The surface this binder covers is largely helical, with loop residues at its edges, and mixes hydrophobic, polar and charged side chains. It belongs to a DUF732 domain-containing protein from Pleurocapsales, and the binder is a nanobody, numbered sequentially along its chain.

Target: MVLRKKATTIKQVVAGIFSLLYLGVGVNNEVLAVALQNPGEFSLILKSEEDLYINAAYNYLVKEGKLTEANLIKKTPDNQIKVGKAYCSMLSAGKTLNEVVDRYRYHIHEMKIGESREKELINLNDALLASAITYLCPEFNPSN

Starting nanobody: EVQLVESGGGLVQAGGSLRLSCVASGITIGDFWMAWYRQPPGNERDWVATIFTDMTYYADSVKGRFTVSRDNAKNTLYLQMNSLEPEDTATYYCWDLPYDIWGQGTLVTVSS

A model of the two together, with the target as the first chain:
């Protein structure tokens, strides 16, 4: 999951190729052939928004010392991707971020599962929502 | 308009089983938070079970006896209730997080 320091150099190489693609210059056979000759390095650059979403949520929780929550993401990543997409759907339906947060926190509290487990579930969903508006549905990120 | 409609309640003897349904209309349920709550006669509404994606959670009083599930093709949330006890007597409500709406409830009466 975590990219090593050498991935920074790969980013610089791909930035040049990426500029050509985003300026409307198609990926020609020569560019594709170079990318395929180094598939391990270039495959890291083509990660999906779902991979970015998962990695960001996981890394944030690890950095904050919330290892139980981070481990759940590692064990069930496809399920947590569904969670992020569900939050994006709520926002697309017109809910504000505060409404979404207030609703899941209220209902997790009503589950009366104990303070420790309640906090873990809130921490997990806070991280997932923050990562979703960064990588899955950035149009709802208030920083943009 | 968005509605949740519960059904499947009724009178059952202790030890029996019932399956409650909650049909959503005006929305397509997905992997969102949905829950069952119940209100025993003369008491506050209590949480029973929650489903969110493939994760399920249960109140201690129903663990091992109740199972929450959903069928997205039928736009329906279910509560399978086994080994029913008289203290399970309540009006059962379904709830959904995206719209924060409740159904009208379905009455379950468990006789001893």
């Amino acid at each position: 999951m975590v990219l090593r320091k050498k991935a920074t150099t790969i980013k610089q190489v791909v930035a040049g190729i990426f500029s050509l693609l985003y300026l409307g210059v198609g990926v020609n056979n020569e560019v594709l052939a170079v990318a395929l000759q180094n598939p391990g390095e270039f495959s890291l650059i083509l990660k999906s928004e779902e991979d970015l979403y998962i990695n960001a949520a996981y890394n944030y929780l690890v950095k904050e010392g919330k290892l139980t929550e981070a481990n759940l993401i590692k064990k069930t990543p496809d399920n947590q991707i569904k969670v992020g997409k569900a939050y994006c759907s709520m926002l697309s339906a017109g809910k504000t971020l505060n409404e979404v947060v207030d609703r899941y926190r209220y209902h997790i509290h009503e589950m009366k599962i104990g303070e420790s487990r309640e906090k873990e579930l809130i921490n997990l969903n806070d991280a997932l929502l923050a990562s979703a508006i960064t990588y899955l549905c950035p149009e709802f990120n208030p920083s943009n | 308009e968005v509605q949740l409609v519960e059904s499947g309640g009724g009178l059952v003897q202790a030890g029996g089983s019932l399956r409650l349904s909650c049909v959503a209309s005006g929305i397509t349920i997905g992997d969102f938070w949905m829950a069952w709550y119940r209100q025993p006669p003369g008491n506050e509404r209590d949480w029973v079970a929650t489903i969110f994606t493939d994760m399920t959670y249960y109140a201690d009083s129903v663990k091992g006896r109740f199972t929450v599930s959903r069928d997205n093709a039928k736009n329906t949330l279910y509560l399978q209730m086994n080994s029913l006890e008289p203290e399970d007597t309540a009006t059962y409500y379904c709830w959904d997080l995206p719209y924060d709406i409740w159904g009208q409830g379905t009455l379950v009466t468990v006789s001893s």

All structures and effects described here are computed, and none has been confirmed by experiment. Each trial mutates the incumbent, the best design so far, beginning with a nanobody that the prediction cannot place reliably on the target.

The first trial, Y57W in CDR2, ranks worse than the start. Tryptophan offers a larger aromatic surface, but neither design has a dependable pose, so no contacts explain the difference.

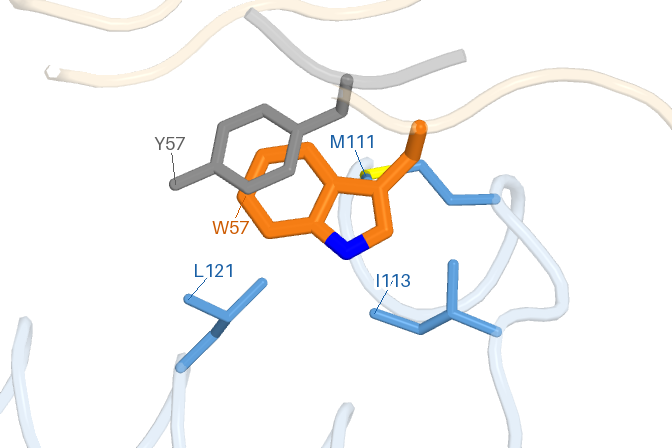
Y57W near target Met111, Ile113 and Leu121, with the old side chain in gray, the new one in orange and target residues in blue. Only one of the repeated predictions is pictured each time, with dashes for its possible hydrogen bonds; the discussion ignores those that don't recur across predictions.

D31L/F52L/Y57L also ranks worse. Leucines replace an acid in CDR1 and two aromatic residues in CDR2, yet the binding mode remains unresolved, and the starting design stays the incumbent.

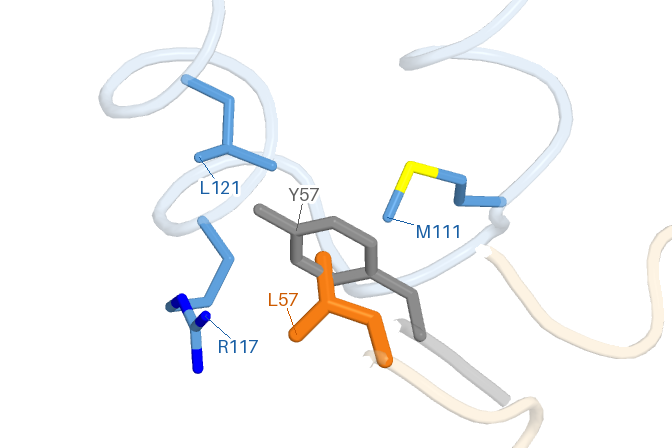
Y57L beside target Met111, Arg117 and Leu121.

D31H/T53N is predicted to stabilize the complex and becomes the incumbent. A defined pose now emerges. The binder's His31, in CDR1, hydrogen-bonds to target Asn79 and rests against it and Lys82, while Asn53, in CDR2, hydrogen-bonds to target Gln80. Neutral polar side chains plausibly suit these amides, since both partners can donate and accept hydrogen bonds, but the two mutations share the credit.

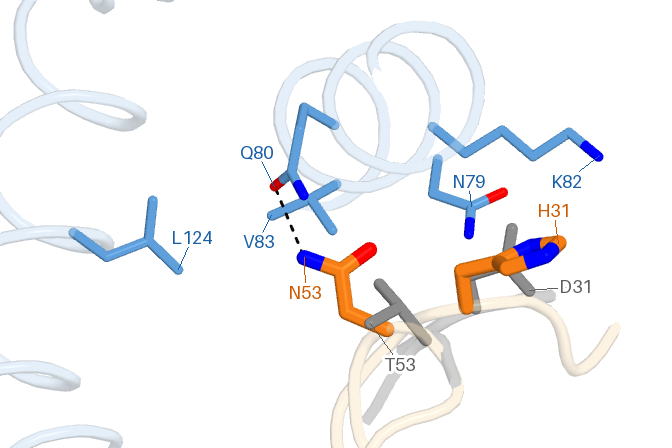
T53N and D31H near target Asn79, Gln80 and Lys82, with the old binder laid onto the new pose.

With H31E/W33T/Y57D, predicted affinity decreases sharply and the pose is lost. Besides the His31 contacts, the binder gives up Trp33, which lay against target His107, Ile108, Leu121 and Asn125, and Tyr57, which covered Met111, Ile113 and Leu121. Threonine and aspartate probably make poor cover for this mostly hydrophobic patch, though no single mutation can be blamed.

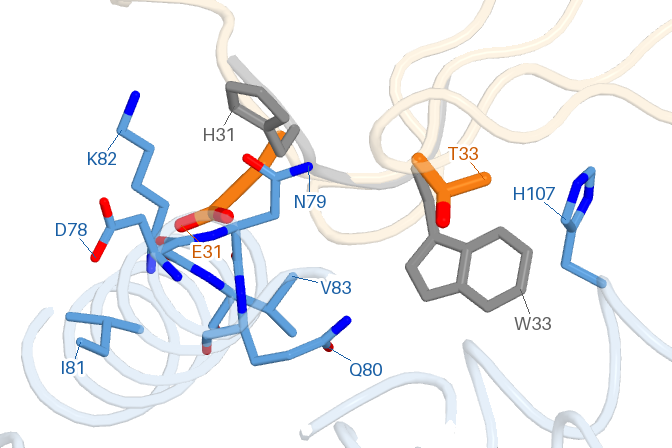
W33T and H31E near target Asn79, Lys82 and His107, with the variant laid onto the earlier design's pose.

T50P/D54Y, both in CDR2, ranks far worse and has no reliable placement. The binder's Thr50 had hydrogen-bonded to target His107 and touched Met111, and Asp54 had hydrogen-bonded to Asn79. Proline lacks the hydroxyl and may distort the strand, while tyrosine may be too bulky to stand in for aspartate.

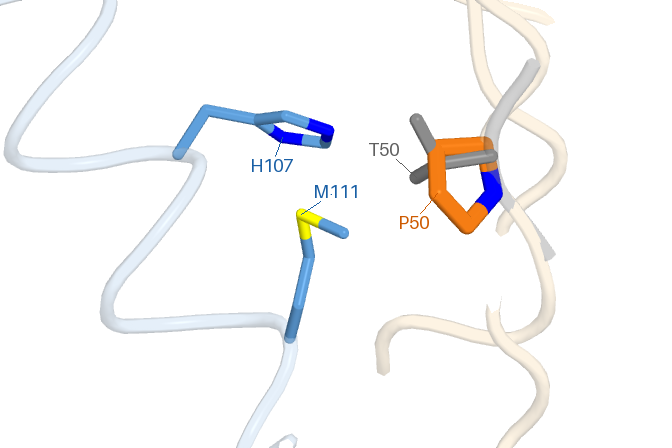
T50P beside target His107 and Met111, with the variant laid onto the earlier design's pose.

H31G is predicted to destabilize the complex strongly, leaving its geometry uncertain. Glycine has no side chain to reach target Asn79 or Lys82, and it makes the loop more flexible. Because this mutation stands alone, it shows that the incumbent depends on His31.

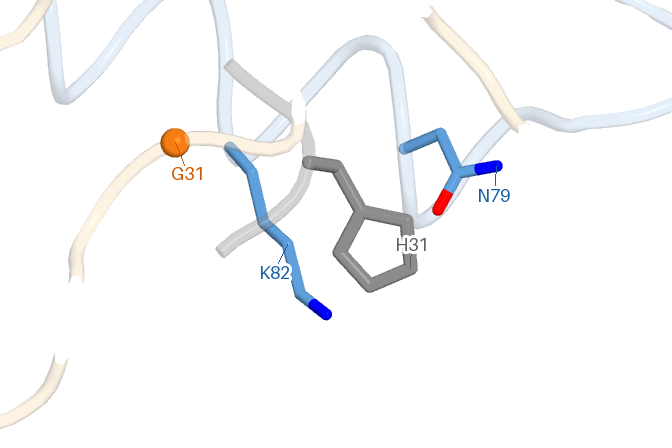
H31G next to target Asn79 and Lys82.

Y57L/L97F ranks far below the incumbent, again without a settled pose. In CDR3, Leu97 had nestled among target Met90, Arg103 and Tyr104, its backbone hydrogen-bonded to Arg103. A rigid ring may fit poorly there, or leucine at 57 may cover too little of Met111, Ile113 and Leu121.

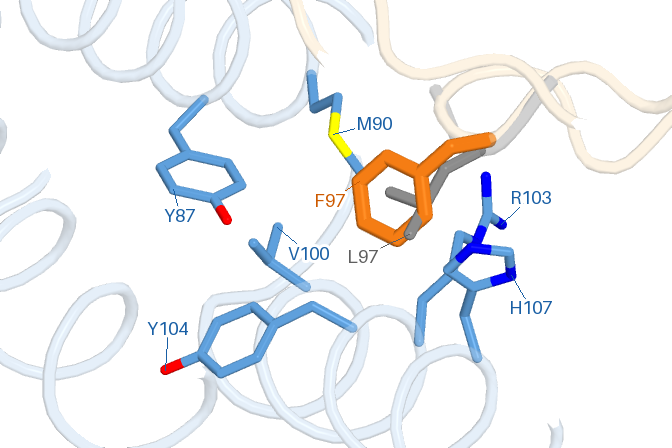
L97F among target Met90, Arg103, Tyr104 and His107.

For F52I/L97I, predicted affinity decreases steeply and no clear binding mode survives. The binder loses the Phe52 ring, which lay against target Val83 and Asn125. Isoleucine at 97 keeps the volume of leucine but branches closer to the backbone, which could disturb the fit near Met90. Either mutation could be responsible.

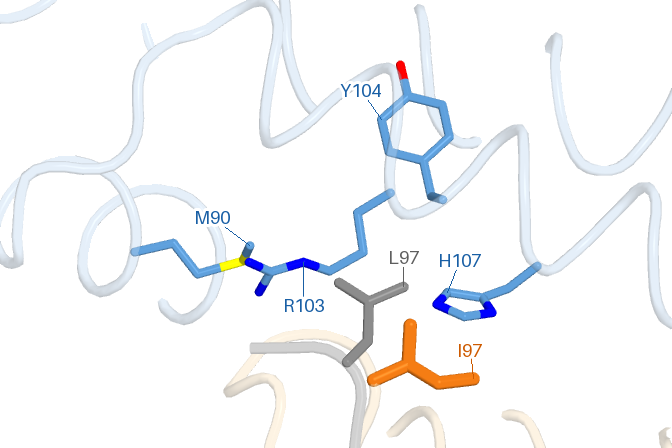
L97I facing target Met90, Arg103 and Tyr104.

F52L on its own ranks far worse and likewise unsettles the pose. Leucine is still hydrophobic, so the site by target Val83 and Asn125 appears to need the reach or flat face of a ring. The preceding result therefore need not reflect any problem at position 97. D31H/T53N remains the incumbent.

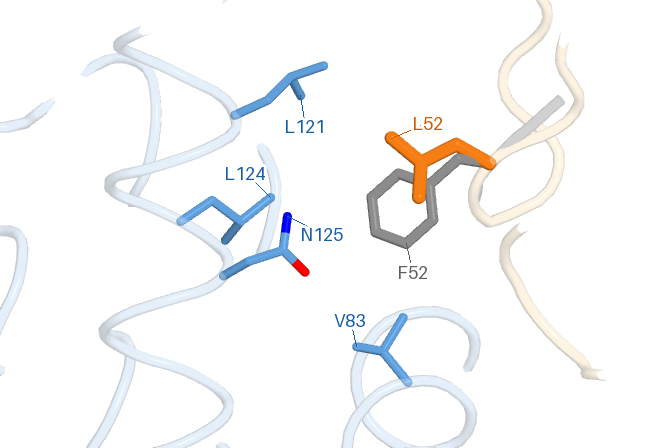
F52L near target Val83, Leu121 and Asn125.

P98Y, in CDR3, is predicted to stabilize the complex greatly and is carried forward. Proline touched target Met90, and tyrosine keeps that contact and the backbone hydrogen bond to Arg103 while extending to Ser89, where it hydrogen-bonds to both side chain and backbone. Elsewhere, the binder's Trp33 gains a hydrogen bond to target Tyr87, framework Tyr37 gains one to Glu110, and framework Trp47 meets Ile113. A longer, polar-tipped side chain at 98 seems to seat the whole nanobody better.

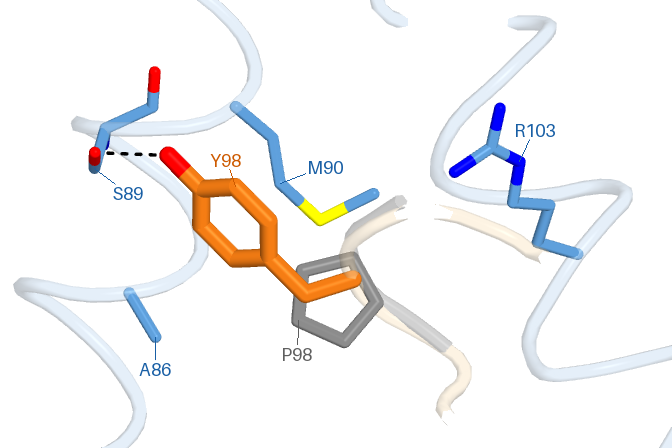
P98Y with target Ala86, Ser89, Met90 and Arg103.

F52Y/Y57F, which moves a hydroxyl from one CDR2 ring to another, ranks much worse. Tyr52 hydrogen-bonds to target Asn125 and touches Leu121 but leaves Val83, while Phe57 retains the hydrophobic patch and adds Arg117. The cost may lie in CDR1, where His31 loses a hydrogen bond to target Lys82, Trp33 loses its bond to Tyr87, and Phe32 parts from Met90.

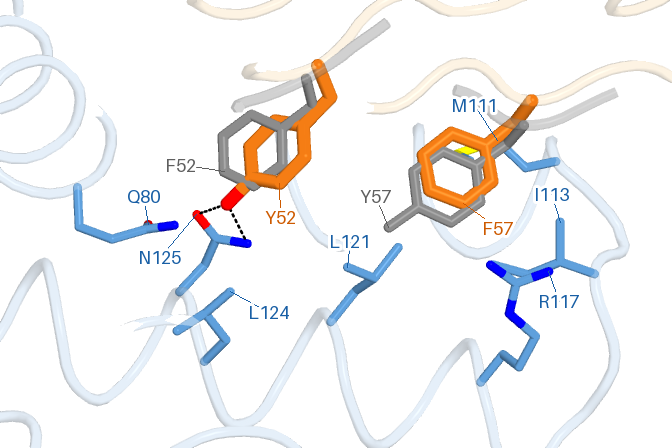
Y57F and F52Y near target Met111, Ile113, Arg117, Leu121 and Asn125.

Under Y57R/Y99R/D100A, predicted affinity decreases markedly and the pose becomes indeterminate. Arginine at 57 brings charge to the patch around target Met111. In CDR3, Tyr99 only grazed target Arg103 and Asp100 lay against it, so adding a positive charge and removing a negative one there may well be repulsive.

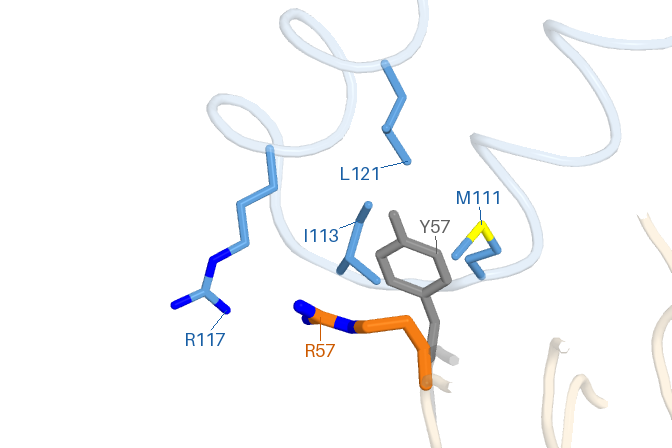
Y57R by target Met111, Ile113, Arg117 and Leu121.

F52Y/Y57F/Y99P ranks better, and all three mutations enter the incumbent. Tyr52 now hydrogen-bonds to target Asn125 and touches Leu121 without leaving Val83, and Phe57 covers Met111, Ile113 and Leu121 as tyrosine did. Pro99 has no persistent contact with the target, but the binder's Asp100 gains salt bridges to Lys95 and Arg103. Some contacts lapse, including the His31 hydrogen bond to Lys82 and that of Trp33 with Leu121 through packing. Since F52Y/Y57F alone ranked much worse, Y99P makes the difference in this background, perhaps by shaping CDR3 so that Asp100 faces its partners.

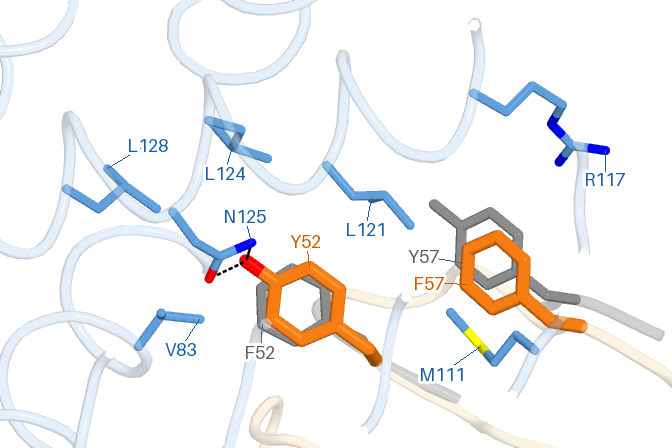
F52Y and Y57F near target Val83, Met111, Leu121 and Asn125.

Predicted affinity increases with L97M/Y98Q, which becomes the incumbent. Met97 takes over the contacts of leucine with target Met90, Arg103 and Tyr104, and Gln98 lies against Ser89 and Met90 as tyrosine did. Framework Trp47 gains contact with target Glu110. These nearly unchanged contacts do little to explain the gain, although flexible side chains may settle more easily. Position 98 evidently does not require a ring.

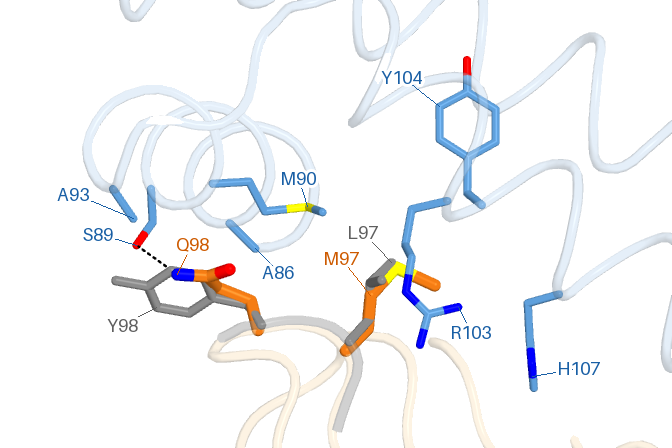
L97M and Y98Q against target Ser89, Met90, Arg103 and Tyr104.

A35R, in CDR1, is predicted to destabilize the complex substantially. Alanine only brushed target His107, whereas arginine presses against it and hydrogen-bonds to its side chain and backbone. However, the binder's Trp33 loses contact with His107 and its hydrogen bond to Tyr87, and Tyr37 loses its hydrogen bond to His107. The long side chain appears to displace its neighbours, costing more than it adds.

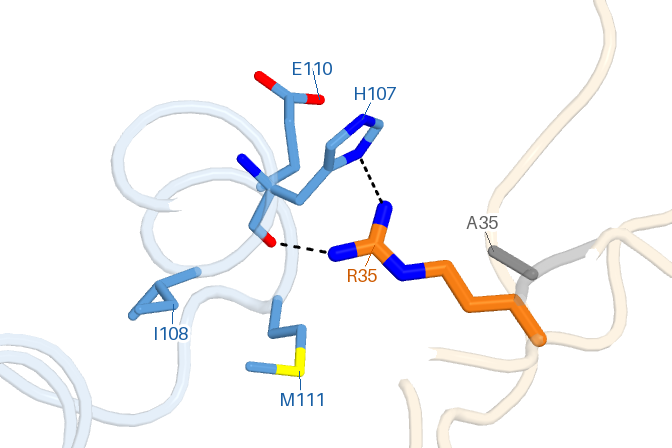
A35R beside target His107, Ile108, Glu110 and Met111.

F32G/T50L/N53L ranks far worse, with no trustworthy pose. Glycine removes a CDR1 ring that spanned target Val83, Ala86, Tyr87 and Met90, and the leucines cannot reproduce the hydrogen bonds of Thr50 to His107 and Asn53 to Gln80. Any of these losses could matter.

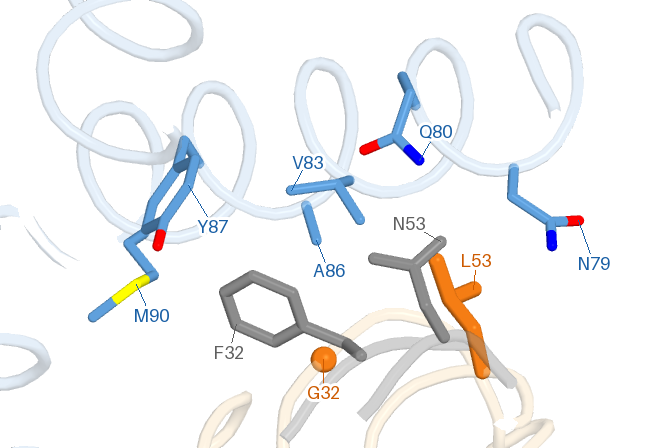
N53L and F32G near target Gln80, Val83, Tyr87 and Met90, with the variant laid onto the earlier design's pose.

The best design overall is thus the incumbent established by L97M/Y98Q. It carries D31H/F52Y/T53N/Y57F/L97M/P98Q/Y99P, ranks far better than the start and has a confidently predicted interface.

Final nanobody: EVQLVESGGGLVQAGGSLRLSCVASGITIGHFWMAWYRQPPGNERDWVATIYNDMTFYADSVKGRFTVSRDNAKNTLYLQMNSLEPEDTATYYCWDMQPDIWGQGTLVTVSS

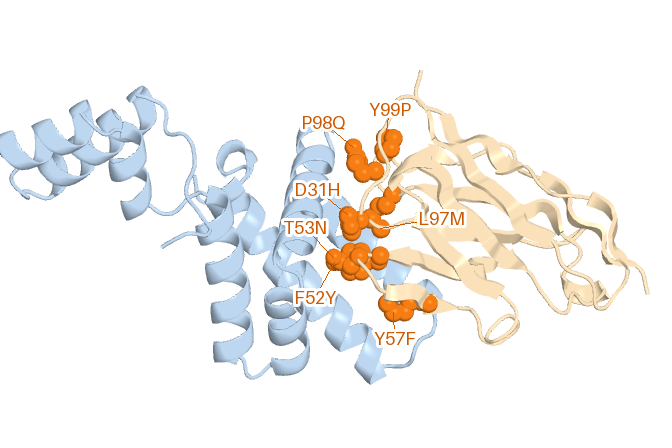
The final complex, with the target in pale blue, the binder in pale orange and side chains that differ from the start as orange spheres.

Against this target, the predictions favor aromatic cover for the hydrophobic surface: binder Phe32 over Val83, Tyr87 and Met90, Trp33 over His107, Ile108 and Met111, a ring at 52 by Val83 and Asn125, and one at 57 over Met111, Ile113 and Leu121. Polar partners complement these, with binder His31, Asn53 and Asp54 at target Asn79 and Gln80, Thr50 at His107, and Tyr37 at His107 and Glu110. In CDR3 they favor leucine or methionine at 97, a long polar-tipped residue at 98 reaching target Ser89, and Pro99 ahead of an aspartate that pairs with Lys95 and Arg103.

The clearest changes to avoid are glycine at 31, leucine at 52 and arginine in place of the small Ala35. Charge at 57, a more positive CDR3 and the loss of hydrogen-bonding groups in CDR2 also look unfavorable, though that evidence comes only from combined mutations.